Client: The target is a putative pterin-4-alpha-carbinolamine dehydratase from the Terrabacteria group: MAKLEESEILSALKEKIKGWEHTGDEIKKVYNFKDFNASIKFVNNLAGIAESMSHHPDIKIQYNKVTLNLSTHDEGGITSKDIKLAQKADEISS

The starting nanobody, numbered sequentially along its chain, is: DVQLVESGGGLVQPGGSLRLSCAASESIFSDNLMAWYRQGPGEQRELVAVILIDGNGYYADSVKGRFTISRDNAKNMVYLLMSNLRPEDTAVYYCNRFGGEPWGQGTQVTVSS

This is the structural model for those sequences.
């Protein structure tokens, strides 16, 4: 899985994963939920998806906020796996 | 009472199909992600597919496009439809809630000519 070029990342941010931002070698999004239980449900759903992909995000939970940071460590940057996981995270967040 | 009963395994030729079933107690099934795992000879148990409460399924790359996970929330049942089976799919298949214990007996799937 090859590291994406800057233009590919920019295109994905515009068209596939709206609301995500590119920061350093990662992409990041903060999700806001109704309450702590909703945050935990989102994280549990995400965990199942991440495990099925063998690709795991950095997750930070602050009550009703969940911050995800995604990168592909083996490639030292962002790959299509990160974009796919971000898309699935957006899908289950609503 | 915690109970998981897997069934539907068997011997099948490469390219064949099988449908696995899992009956789970309400305490395991209700409001939980459900998953199928498999363990081949001398291997660690690995996740094959996970299904969210809403019915959306997600799959390991090795089985994507060939396996379909589904659930019947009224009956506390989980299914795995396996098609285009390969010898490397040979394993004992287990269901559980995602991240759960204990395990059932599993059901053996053997893909061999």

Consultant: Every structure and outcome we discuss is a computed prediction, not a measurement.

Client: The first mutant combines I53Q, N56I, Y58S and Y59H in the nanobody's CDR2. How does it fare?

Consultant: It is predicted to improve binding and becomes the working design. Y58 lay against target I49 and K88 and hydrogen-bonded to E91; the smaller S58 keeps I49 and bonds to target S52 instead. I56 packs against target E91 and I92, where N56 had no stable contact. Nearby, the binder's L52 gains target I49 and I92, and its G57 backbone bonds to K88. Position 53 makes no lasting contact either way, and 59 still only grazes target S52. The loop seems to fit the helical surface better, but no single replacement can take the credit.

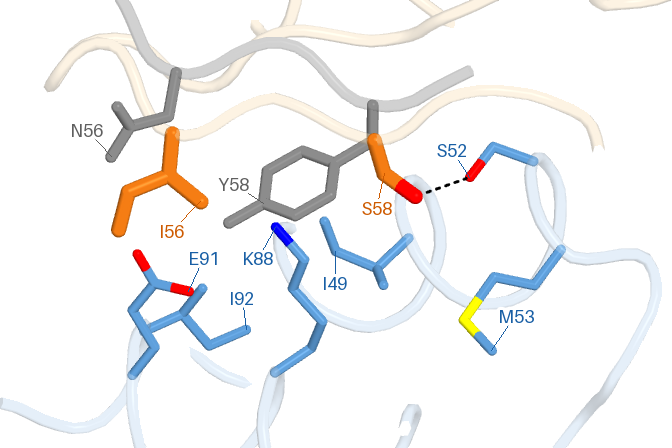
Y58S and N56I near target I49, S52, K88, E91 and I92, with old side chains gray, new ones orange and target residues blue. In every panel, a dashed line is a polar contact in that particular model; the text follows the consensus of the predictions, so the two can differ.

Client: What about L52T, in the same loop?

Consultant: This too is predicted to improve binding, so T52 joins the working design. Leucine touched target N45, I49 and I92, whereas threonine keeps only N45. A small polar side chain may suit that asparagine, but the contacts alone don't explain the gain.

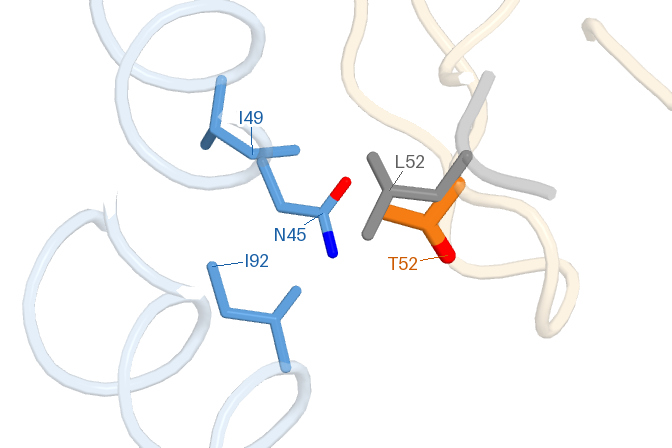
L52T with target N45, I49 and I92.

Client: What does S58F do?

Consultant: It is predicted to impair binding severely, and S58 stays. The mutant has no reliable placement on the target. Phenylalanine cannot make serine's hydrogen bond to target S52 and may crowd I49. The starting design did accommodate tyrosine here, so any objection to a ring probably depends on the surrounding loop.

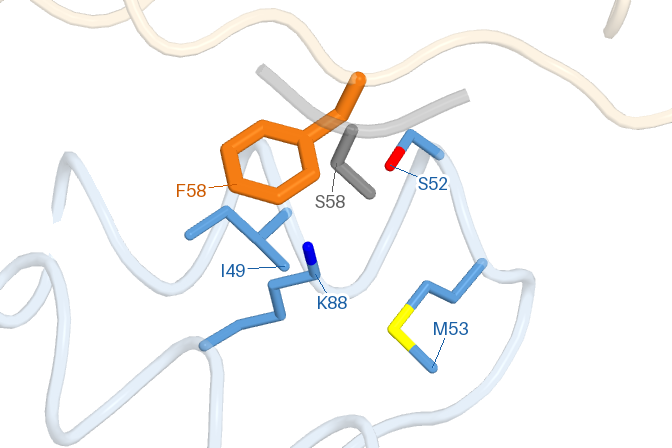
S58F with target I49, S52, M53 and K88.

Client: And S58F together with L33I, in CDR1?

Consultant: Again, a large predicted impairment of binding, with no dependable pose. The binder's L33 only brushed target N44, N45 and G48. Since S58F does this much damage alone, we learn little about isoleucine at 33.

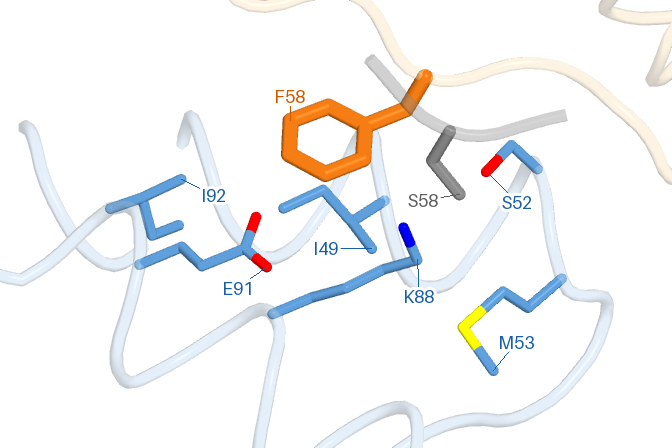
S58F, from the double mutant, with target I49, S52, M53, K88, E91 and I92.

Client: Suppose two CDR2 residues become glycine, V50G and S58G.

Consultant: The pair is predicted to impair binding greatly. V50 rested on target G48, I49 and S52, while G50 offers just a backbone hydrogen bond to S52. G58 loses serine's bond and merely skims target I49, S52 and M53. Other contacts shift: the binder's A60 gains a backbone bond to target S52, for example, and F98 loses A47. The new contacts apparently cannot make up for the missing side chains, and glycines may also loosen the loop.

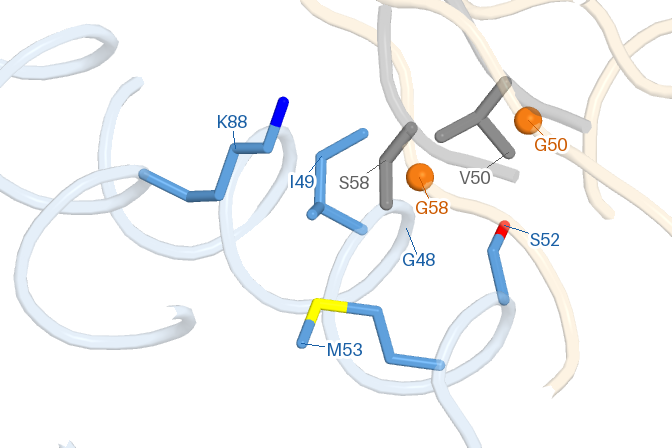
V50G and S58G with target G48, I49, S52, M53 and K88.

Client: How does F98I, in CDR3, compare with the working design?

Consultant: It is predicted to impair binding sharply. F98 covers target A47, G48 and E51, but isoleucine makes no stable contact. The binder's V50 also loses target S52, though L33 gains N45. Alanine and glycine leave a flat stretch of helix, which a broad ring probably covers better than a shorter, branched side chain.

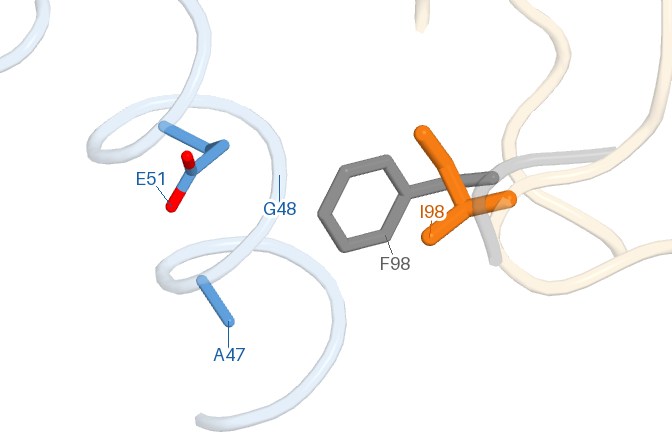
F98I with target A47, G48 and E51.

Client: What happens with L33Q, V50I, I56V and S58R together?

Consultant: The prediction is badly impaired binding, and the complex is too uncertain to read. R58 puts a long, positive side chain where serine bonded to target S52, near the positive K88, and I50 adds bulk against target G48 and I49. Either could hurt, but the four replacements can't be separated here.

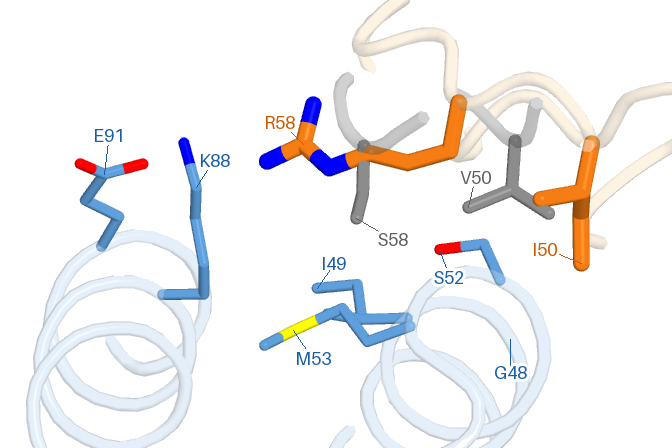
S58R and V50I with target G48, I49, S52, M53, K88 and E91.

Client: And T52Q with H59L?

Consultant: Together they are predicted to impair binding heavily, leaving no trustworthy pose. The binder's T52 sat against target N45, while H59 had only a glancing contact with target S52. Glutamine may fit poorly in threonine's place, but the leucine could also be responsible.

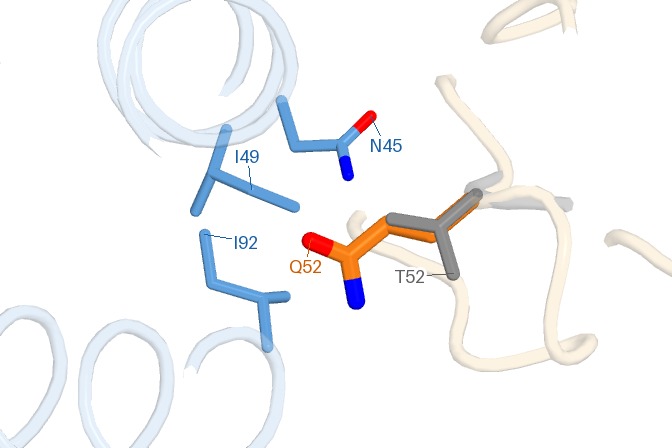
T52Q with target N45, I49 and I92, the mutant laid onto the working design's pose.

Client: What does V50Q do on its own?

Consultant: It is predicted to impair binding drastically, and no clear binding mode emerges. Valine gave target G48, I49 and S52 a compact, nonpolar partner. Glutamine is longer and would probably bury an amide with little to hydrogen-bond to.

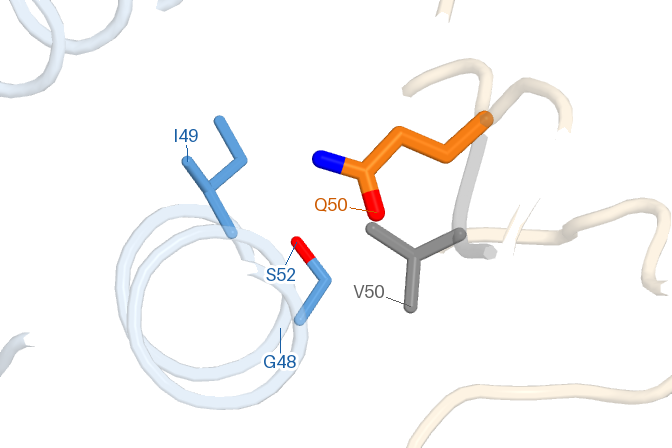
V50Q with target G48, I49 and S52.

Client: And I56V alone?

Consultant: Predicted binding is essentially unchanged, and the working design keeps I56. Valine packs on target E91 and I92 just as isoleucine does, so the extra carbon seems dispensable. That also makes I56V an unlikely culprit in the earlier mutant that included it.

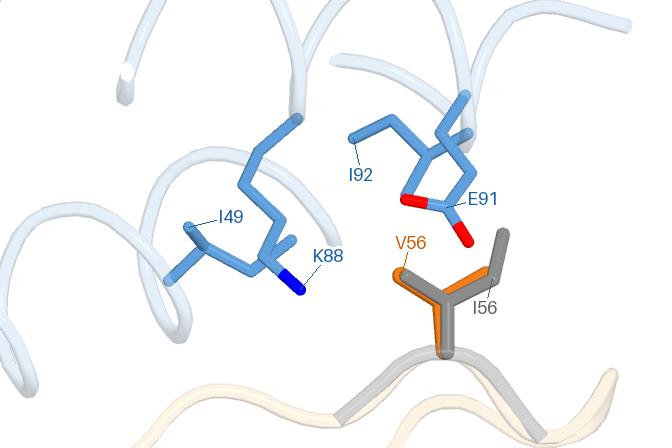
I56V with target I49, K88, E91 and I92.

Client: What of S58Y, paired with E101S in CDR3?

Consultant: That mutant is predicted to impair binding markedly, and where it would sit is unclear. The binder's E101 had no persistent target contact, so suspicion falls on exchanging S58, with its bond to target S52, for a ring. Tyrosine is the starting residue, but its neighbours have changed since. This echoes S58F, although E101S isn't tested alone.

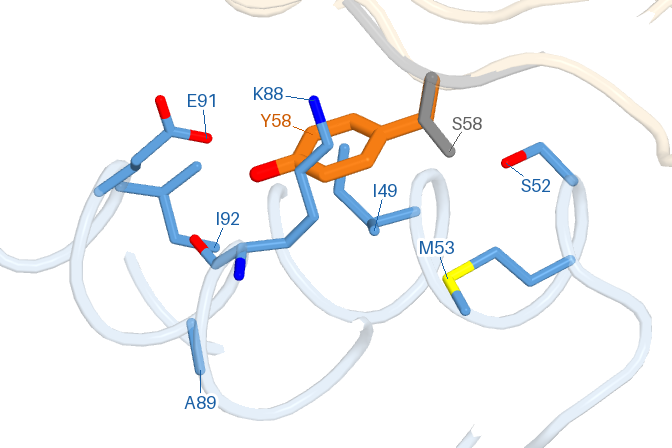
S58Y with target I49, S52, M53, K88, E91 and I92, the mutant laid onto the working design's pose.

Client: How about I56M with S58D?

Consultant: Binding is predicted to be strongly impaired, with no convincing arrangement of the two proteins. Aspartate is fairly small, but it would press a charge against the target's nonpolar I49. Methionine replaces the branched side chain that met target E91 and I92. Either or both may be at fault.

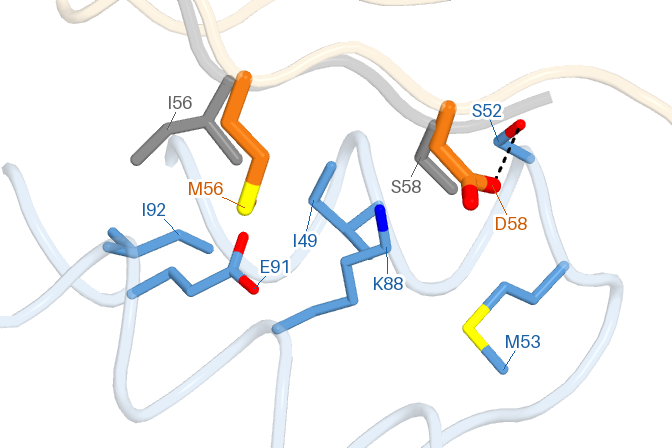
S58D and I56M with target I49, S52, M53, K88, E91 and I92.

Client: Another mutant carries V50T, T52Y, H59Y and F98N. What is the verdict?

Consultant: It is predicted to impair binding by a wide margin and gives no credible pose. It adds a hydroxyl where V50 met target G48 and I49, puts a large ring where T52 met N45, and removes the ring covering A47, G48 and E51. H59Y restores a starting residue at the edge. The blame can't be assigned to any one of them.

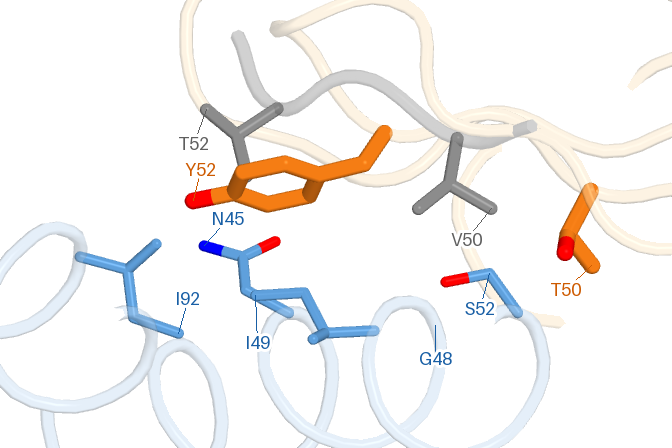
T52Y and V50T with target N45, G48, I49, S52 and I92.

Client: What about L33H and H59S?

Consultant: This pair is predicted to impair binding severely, and the interface can't be modelled with confidence. Both original residues made only light contact, L33 with target N44, N45 and G48, and H59 with target S52, so the contacts don't explain so large a drop. A rigid, polar ring at 33 may fit badly.

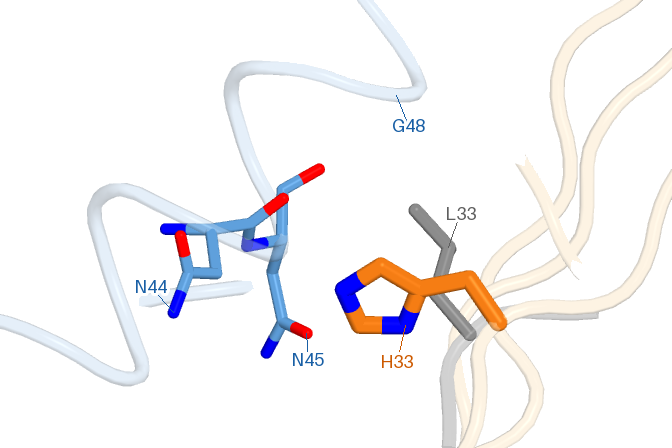
L33H with target N44, N45 and G48.

Client: And T52R with F98Y?

Consultant: Here the predictions show greatly impaired binding and no well-defined complex. Arginine is far longer than the threonine beside target N45, and charged. Tyrosine keeps the ring that lay on target A47, G48 and E51 but adds a hydroxyl. Since they change together, we can't say whether tyrosine alone would be tolerated.

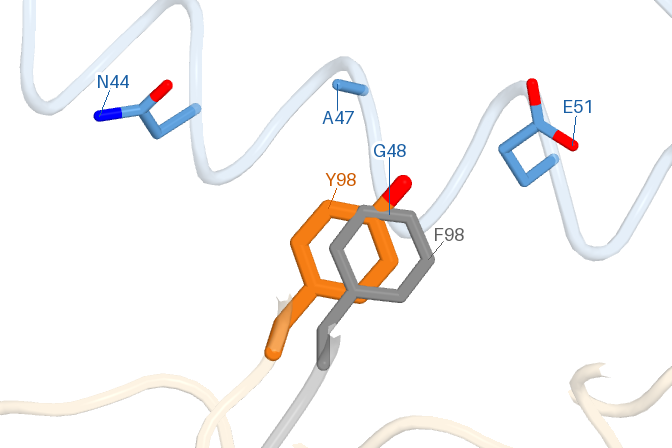
F98Y with target N44, A47, G48 and E51.

Client: What do L33M and G57D do together?

Consultant: They are predicted to improve binding, and both enter the working design. Where leucine hardly reached the helix, the longer, flexible M33 settles against target N45, G48 and I49. D57 keeps glycine's backbone hydrogen bond to target K88 and adds a salt bridge to it. The binder's K64 is also no longer close to the like-charged target K84, though V50 loses target S52. Both replacements make chemical sense, but their contributions aren't separated.

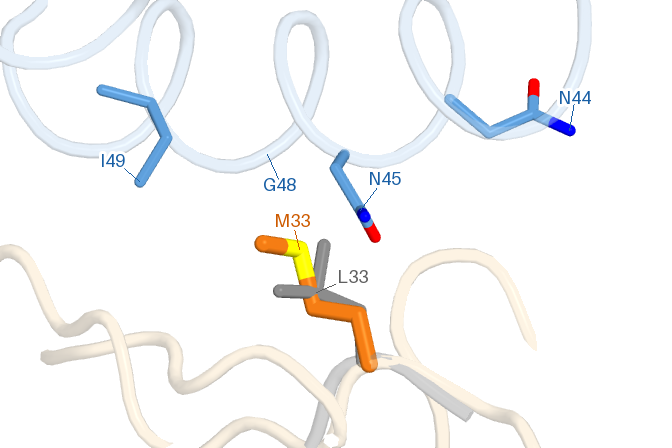
L33M with target N44, N45, G48 and I49.

Client: Starting from there, what does M33D do?

Consultant: It is predicted to impair binding profoundly, and the nanobody has no assured position on the target. M33 stays. Aspartate is probably too short to reproduce methionine's packing on target N45, G48 and I49, and its charge would face an uncharged patch.

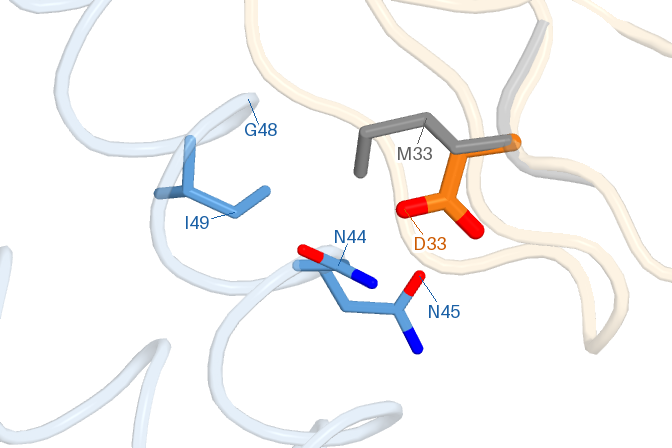
M33D with target N44, N45, G48 and I49, the mutant laid onto the working design's pose.

Client: And I56L?

Consultant: Leucine is predicted to impair binding, though less drastically, so I56 is retained. It still packs on target E91 and I92, but the neighbouring D57 loses its salt bridge to target K88. Isoleucine and valine both branch next to the backbone, which may help hold the loop in shape, whereas leucine branches farther out.

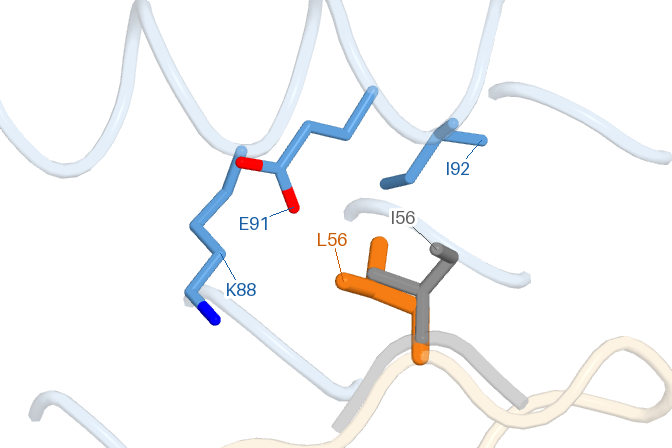
I56L with target K88, E91 and I92.

Client: Which design comes out best overall?

Consultant: The one carrying L33M, L52T, I53Q, N56I, G57D, Y58S and Y59H. It is predicted to bind far better than the starting nanobody, with a confidently modelled interface. Its sequence is: DVQLVESGGGLVQPGGSLRLSCAASESIFSDNMMAWYRQGPGEQRELVAVITQDGIDSHADSVKGRFTISRDNAKNMVYLLMSNLRPEDTAVYYCNRFGGEPWGQGTQVTVSS

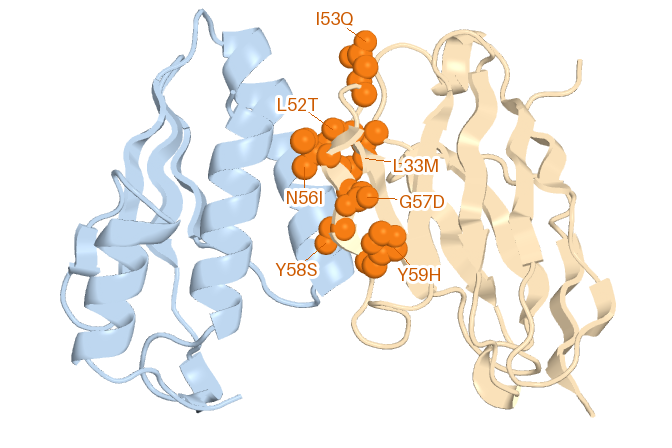
The whole final complex, with the target pale blue, the binder pale orange and side chains that differ from the start as orange spheres.

Client: So what does this target want from a binder?

Consultant: The predictions favor close, mostly nonpolar cover for the helix running from target N45 to S52. On the binder, that means flexible methionine at 33, compact valine at 50 and phenylalanine at 98, with framework L47 resting on target E51 and S52. Small hydroxyl side chains are favored alongside: threonine at 52 against target N45, and serine at 58 bonding to target S52.

Toward target E91 and I92, they favor isoleucine at 56, with valine about equal when tried. Polar partners meet the target's lysines: in the final model D57 pairs with K88, framework D61 pairs with K81 and Q53 hydrogen-bonds to K41, though none is tested alone.

The clearest things to avoid, according to the predictions, are aspartate at 33, glutamine at 50, leucine at 56, phenylalanine at 58 in the remodelled loop, and isoleucine in place of the ring at 98. Long or bulky residues at 52, charges at 58 and paired glycines at 50 and 58 also look unfavorable, but that evidence comes only from combined replacements.